User: What is the target, and where is the site?

Model: It is a NUDIX domain-containing protein from Methanonatronarchaeia, possibly just one domain of it. The site spans neighbouring strands and loops with both aromatic and polar side chains.

User: The binder is an antibody Fv, numbered sequentially along each chain.

Target: MAKYTIIVCYRDNEFLLVYNPERGWEFPGGKIKENETPQKAAQREFKEETAYRPRSLKIIEKDREKSIFKAELGERTKQKSEYPIAFFRKLPENLSFPQKEYKKIIEKTKQRSKQNP

Starting design: VH: DVQLQESGPSLVKPSQTLSLTCSVTGDSISSGRWSWIRKFPGNRLEYMGFVNFNDSTGYNPSLKSRISITRDTSKNQYYLDLNSVTTEDTATYYCANKSMKYWGQGTLVTVSA VL: DIVLTQSPATLSVTPGNSVSLSCRASQSVLNLLHWYQQKSHESPRLLIKYATTLNSGIPSRFSGSGSGTDFTLSINSVETEDFGMYFCQQLFSLIPTFGGGTKLEIK

Where does it sit?

Model: VH meets the target's Pro21, Glu22 and Arg23, while VL covers Tyr19, Trp25, Pro84 and Asn94. All structures and binding changes here are computed predictions rather than observations.

User: The first trial changes VL asparagine 31 to aspartate and VL phenylalanine 92 to valine. Is that a gain-of-binding variant?

Model: No, it is predicted to lose a great deal of binding. Originally, VL Asn31 grazes the target's Pro84, and VL Phe92 brushes Trp25, Phe88 and Asn94. The variant cannot be placed reliably. Adding charge or removing a ring beside this largely nonpolar surface could hurt, but the two effects cannot be separated.

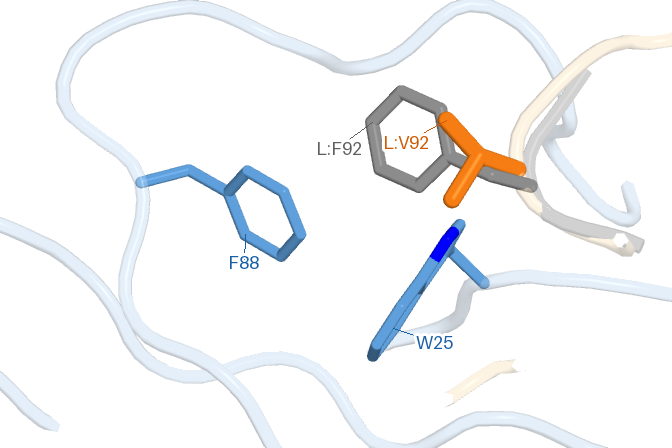
VL phenylalanine 92 to valine near Trp25 and Phe88, with the old side chain gray, the new one orange and target residues blue. Only one of the repeated predictions is pictured each time, with dashes for its possible hydrogen bonds; only those that persist from model to model count as bonds in the text.

User: Give me a call on VH arginine 33 to glutamate with VH serine 99 to leucine: keep, cut or indifferent?

Model: Cut; predicted binding worsens sharply. VH Arg33, in CDR-H1, rests against the target's Arg23 and hydrogen-bonds to its backbone, while VH Ser99 skims Pro21 and Glu22. No dependable pose emerges afterwards. Glutamate cannot replace arginine as a hydrogen-bond donor, though leucine's bulk may also matter.

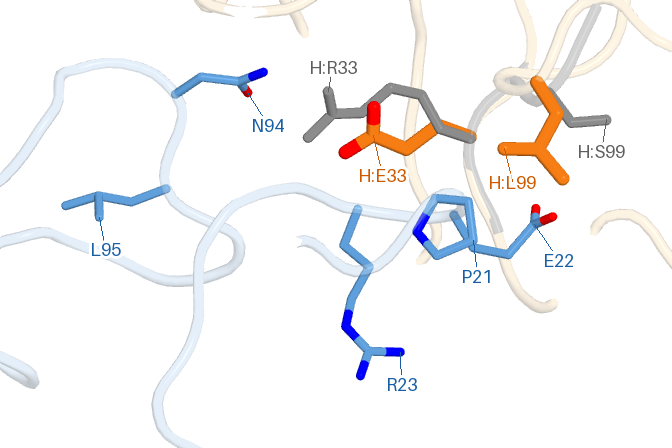
VH arginine 33 to glutamate and serine 99 to leucine, overlaid on the earlier pose near the target's Pro21, Glu22 and Arg23.

User: Would VH lysine 98 to asparagine with VL tyrosine 50 to isoleucine compromise the hold on the target?

Model: Yes, the predicted hold weakens. VH Lys98, in CDR-H3, lies along the target's Pro21, Glu22 and Arg23, bonding to the Arg23 backbone. The shorter asparagine touches Glu22 and bonds to the Pro21 backbone instead, and VH Phe53 also loses Arg23. VL Ile50 keeps tyrosine's contacts with Tyr19 and Pro84. Thinner coverage of Arg23 may be the cost, but neither change is isolated.

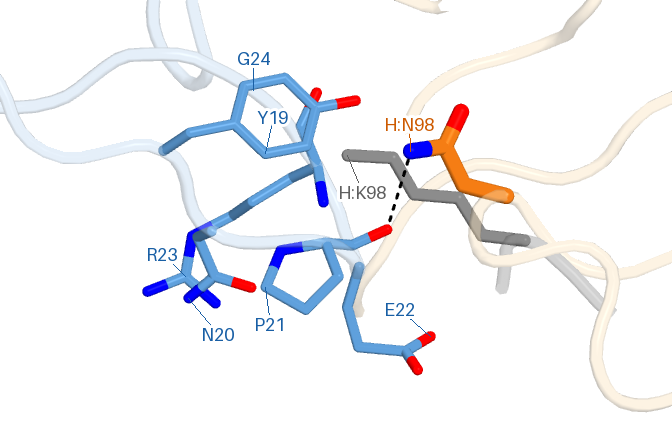
VH lysine 98 to asparagine beside the target's Pro21, Glu22 and Arg23.

User: What happens to binding with VH asparagine 54 to leucine?

Model: It probably improves, making this the best design so far. The asparagine, in CDR-H2, has no lasting target contact, whereas leucine just reaches Phe97 and Pro98. A nonpolar side chain plausibly suits those rings, although the contact is light.

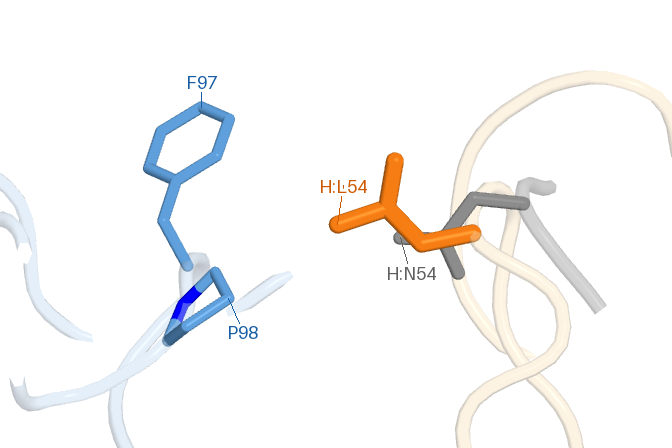
VH asparagine 54 to leucine near the target's Phe97 and Pro98.

User: Does VH asparagine 52 to lysine give a better binder than the best design so far?

Model: No, it is predicted to be far poorer. Asparagine grazes the target's Ser96, and lysine grazes Leu95 instead. Meanwhile VH Arg33 stops packing against Arg23, and VH Phe53 loses both Arg23 and Phe97. The long, positive side chain seems to unsettle its neighbours.

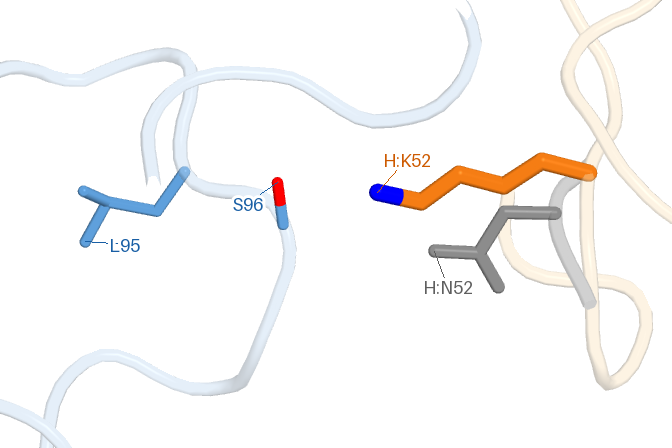
VH asparagine 52 to lysine near the target's Leu95 and Ser96.

User: Evaluate VH glycine 58 to alanine.

Model: It is predicted to outperform the best design so far and takes its place, with VH Leu54 retained. Neither residue has a steady target contact, and hydrogen bonds from VH Lys98 to Tyr19 and VH Ser99 to Glu22 disappear. The contacts do not explain the gain; alanine might stiffen CDR-H2.

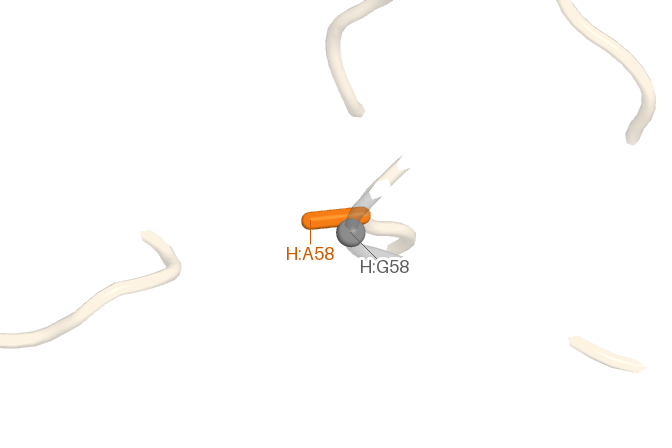
VH glycine 58 to alanine, with no target residue close enough to draw.

User: Should VL serine 93 to glycine count as a gain of binding?

Model: No, predicted binding is neutral, so serine stays. In CDR-L3 it only brushes the target's Glu93 and Asn94. Glycine bonds to Asn94 through its backbone, and VL Phe92 settles against Trp25, with no net benefit.

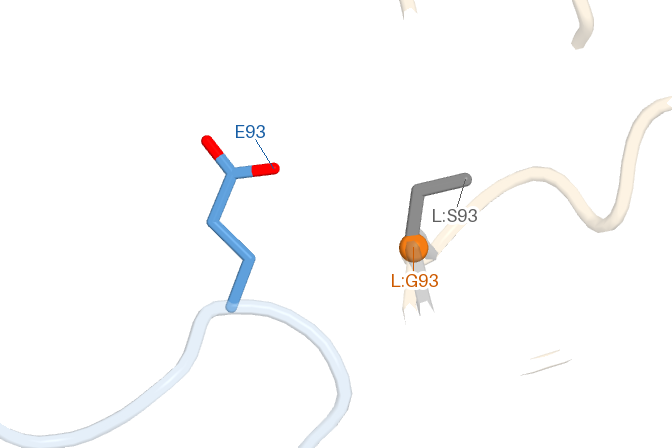
VL serine 93 to glycine near the target's Glu93.

User: Keep, cut or indifferent on VH glycine 32 to asparagine?

Model: Cut; modelled binding worsens. The CDR-H1 glycine hardly meets the target's Glu22, while asparagine presses against Glu22 and Arg23 and hydrogen-bonds to Arg23. VH Asn97 and Ser99 also gain bonds to Glu22, and VH Lys98 to Tyr19. These additions leave the loss unexplained, though burying polar groups or straining the loop could offset them.

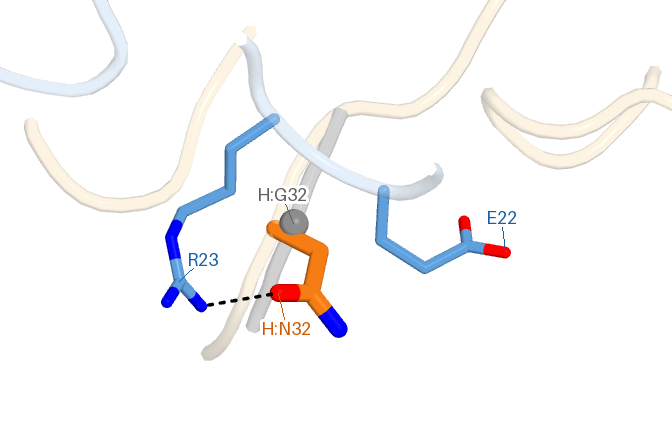
VH glycine 32 to asparagine beside the target's Glu22 and Arg23.

User: Would VL leucine 30 to phenylalanine loosen the hold?

Model: Yes, it likely would. Leucine, in CDR-L1, lies against the target's Trp25, but phenylalanine rests on Ala86 instead. VL Phe92 picks up Trp25, apparently without making up the difference. Shape seems to matter here as well as hydrophobicity.

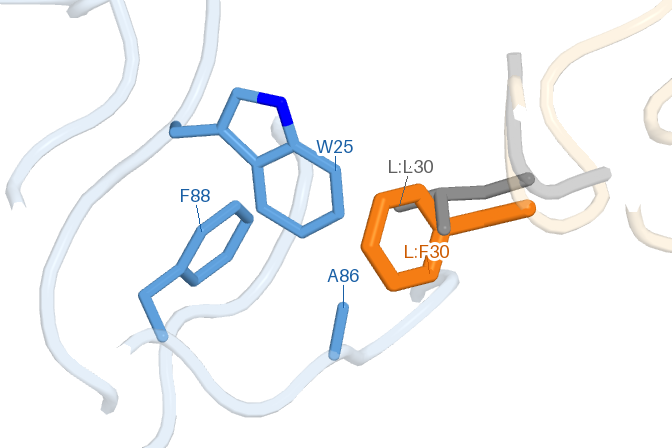
VL leucine 30 to phenylalanine among the target's Trp25, Ala86 and Phe88.

User: What happens with VL leucine 91 to threonine?

Model: Binding probably stays level, so the change is not adopted. Both residues bond to the target's Asn94 through their CDR-L3 backbone, and threonine adds a hydrogen bond to Tyr19. That bond may only repay the cost of taking a hydroxyl out of water.

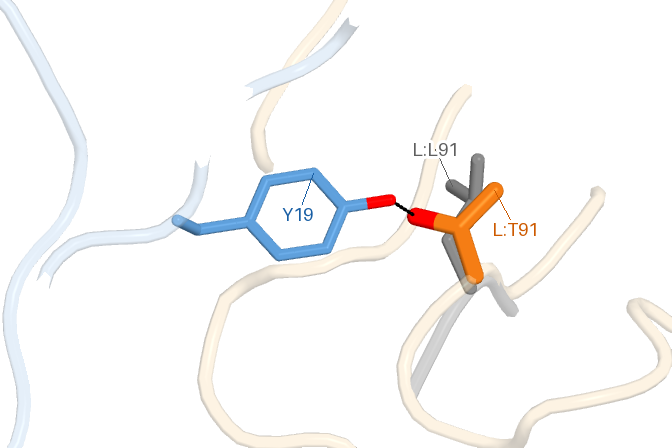
VL leucine 91 to threonine beside the target's Tyr19.

User: Is the version with VL leucine 30 to aspartate a better binder?

Model: No, it is much poorer in the predictions. The packing against the target's Trp25 disappears, and aspartate merely grazes Ala86. Both replacements at this position give up that contact, and putting a charge by a nonpolar patch probably explains the larger loss here.

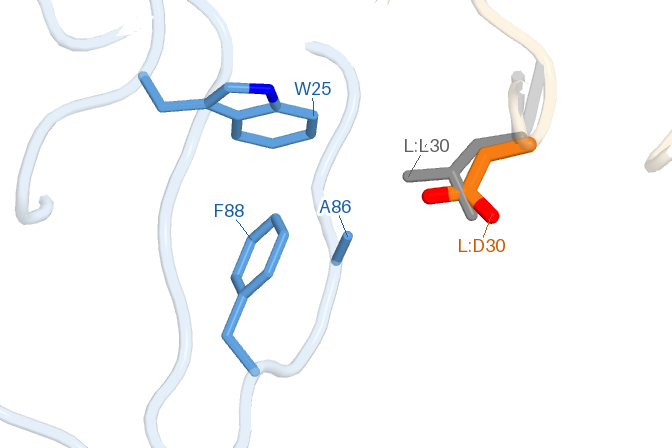
VL leucine 30 to aspartate among the target's Trp25, Ala86 and Phe88.

User: Evaluate VH arginine 33 to alanine with VH serine 99 to valine.

Model: The pair is predicted to fall far short of the best design so far. There, VH Arg33 lies against the target's Arg23 and hydrogen-bonds to Asn94 and the backbones of Glu22, Arg23 and Leu95, bridging two stretches of the site. Alanine only skims Glu22. VH Val99 sits closer against Pro21 than serine does, while VH Lys98 loses its packing with Glu22. Losing arginine's network is the likeliest cause, but both trials that remove it also alter position 99.

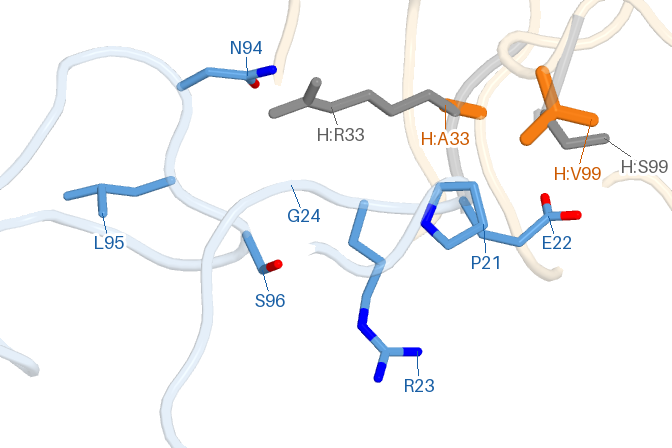
VH arginine 33 to alanine and serine 99 to valine near the target's Pro21, Glu22, Arg23, Asn94 and Leu95.

User: Is VH lysine 98 to glycine with VL leucine 91 to serine a gain-of-binding variant?

Model: Yes, it gains predicted binding, and both changes join VH Leu54 and Ala58 in the best design so far. Lysine's packing and salt bridge with the target's Glu22 give way to a hydrogen bond from glycine's backbone. VH Ser99 gains a backbone bond with Pro21, plus backbone and side-chain bonds with Glu22. VL Ser91 keeps the backbone bond to Asn94 and adds a bond to Tyr19.

Glycine may let CDR-H3 nestle closer. Threonine makes the same Tyr19 bond without benefit, but serine is smaller, so neither change can take sole credit.

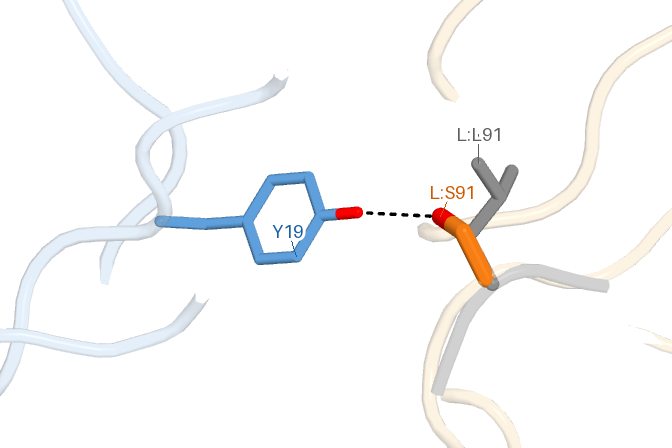
VL leucine 91 to serine beside the target's Tyr19.

User: What is your call on VH serine 99 to glycine?

Model: Indifferent; predicted binding is flat, and serine remains. Glycine gives up the packing against the target's Pro21 and the side-chain bond to Glu22, but preserves backbone bonds to both. VH Asn97 gains a bond to Glu22, perhaps compensating. The backbone appears to do most of the work here.

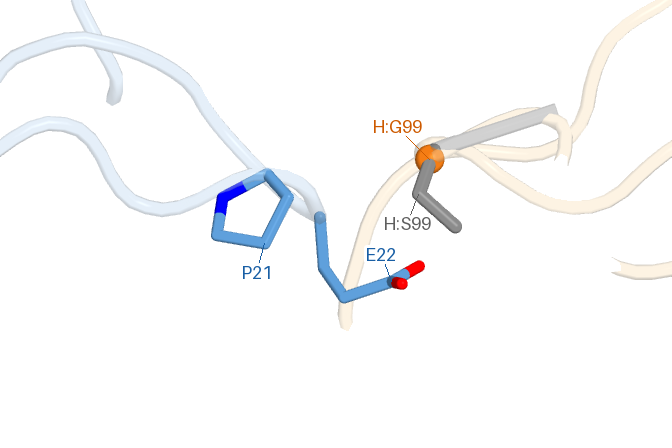
VH serine 99 to glycine beside the target's Pro21 and Glu22.

User: Would VL leucine 32 to glycine compromise the hold?

Model: Yes, the modelled hold weakens. This CDR-L1 leucine touches the target's Tyr19, Trp25 and Pro84 together, and glycine keeps none of them. VL Ser91 also loses its bond to Tyr19. VL Leu30 gains contact with Phe88, but that probably cannot make up for the gap between the three rings.

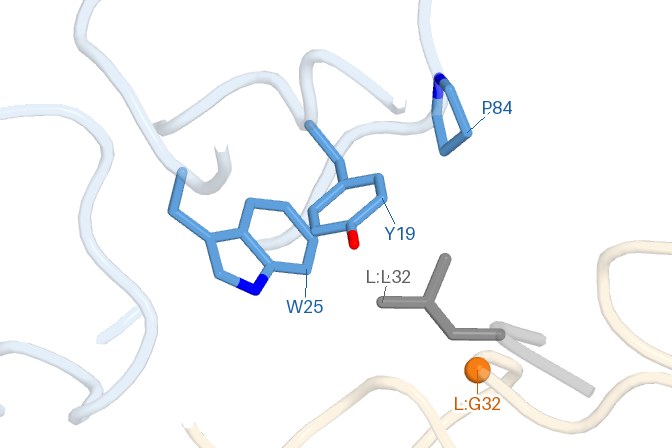
VL leucine 32 to glycine among the target's Tyr19, Trp25 and Pro84.

User: What happens with VL tyrosine 50 to phenylalanine?

Model: Binding is expected to stay level, so tyrosine is retained. Either ring, in CDR-L2, rests against the target's Tyr19 and Pro84, and phenylalanine also reaches Pro21. The hydroxyl seems dispensable.

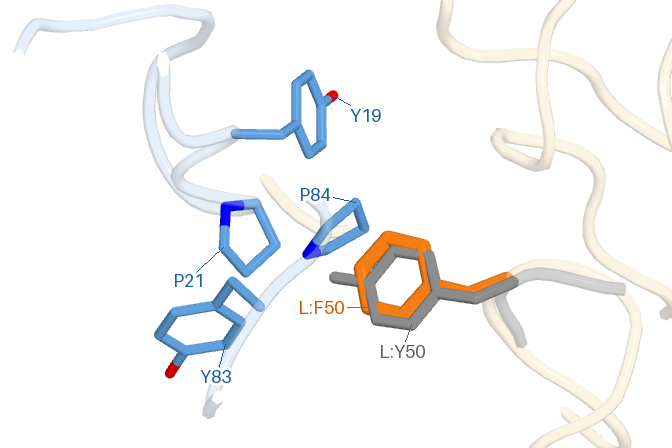
VL tyrosine 50 to phenylalanine near the target's Tyr19, Pro21 and Pro84.

User: Does VL phenylalanine 92 to tyrosine make a better binder?

Model: No, the two are predicted to be on par, and phenylalanine stays. It packs against the target's Phe88, whereas tyrosine lightly touches Trp25, Phe88, Pro92 and Asn94. VL Leu94 gains a backbone bond to Glu93, which may balance the looser packing.

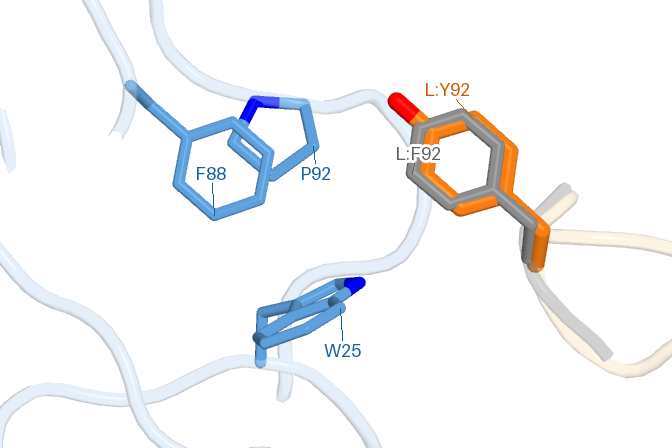
VL phenylalanine 92 to tyrosine near the target's Trp25, Phe88 and Pro92.

User: Evaluate VH isoleucine 29 to valine with VL serine 93 to glycine.

Model: The pair probably matches the best design so far and is not carried forward. Neither residue at VH 29 makes steady contact with the target. At VL 93, serine and glycine both bond to Asn94 through the backbone, which needs no side chain.

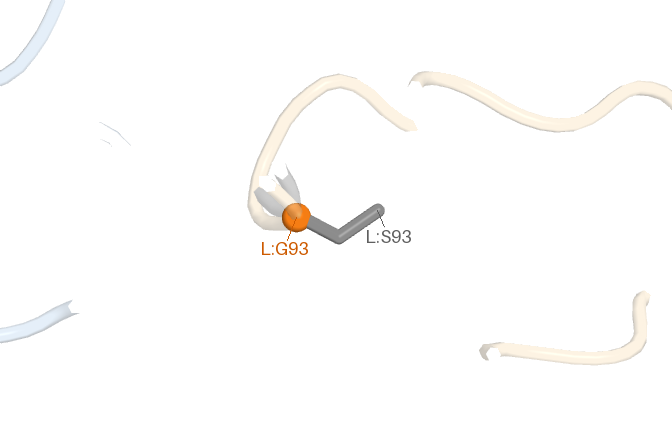
VL serine 93 to glycine, with no target residue close enough to draw.

User: Which design is best overall?

Model: The one with VH asparagine 54 to leucine, VH glycine 58 to alanine, VH lysine 98 to glycine and VL leucine 91 to serine. It is predicted to bind far better than the start, with a confidently modelled interface.

Final design: VH: DVQLQESGPSLVKPSQTLSLTCSVTGDSISSGRWSWIRKFPGNRLEYMGFVNFLDSTAYNPSLKSRISITRDTSKNQYYLDLNSVTTEDTATYYCANGSMKYWGQGTLVTVSA VL: DIVLTQSPATLSVTPGNSVSLSCRASQSVLNLLHWYQQKSHESPRLLIKYATTLNSGIPSRFSGSGSGTDFTLSINSVETEDFGMYFCQQSFSLIPTFGGGTKLEIK

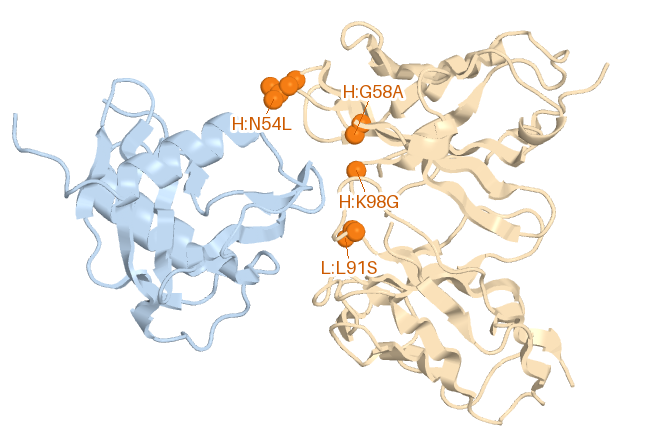
The whole final complex, with the target pale blue, the binder pale orange and side chains that differ from the start as orange spheres.

User: What does this target want from a binder?

Model: The predictions favor nonpolar packing around the target's Tyr19, Trp25, Pro84 and Phe88: leucines at VL 30 and 32, with phenylalanine or tyrosine at VL 50 and 92. Near the target's Phe97, they favor VH Phe53 and Leu54, and away from the contact surface, VH Ala58.

The polar part relies heavily on backbone hydrogen bonds. VH Arg33 links the target's Arg23 to Asn94 and Leu95, small residues at VH 98 and 99 meet Pro21 and Glu22, and the CDR-L3 backbone holds Asn94. VH Gly98 is favored together with VL Ser91, which bonds to Tyr19.

The predictions argue against aspartate or phenylalanine at VL 30, glycine at VL 32, lysine at VH 52, asparagine at VH 32, and replacing VH Arg33 while enlarging VH 99. Extra hydrogen bonds alone do not guarantee better predicted binding.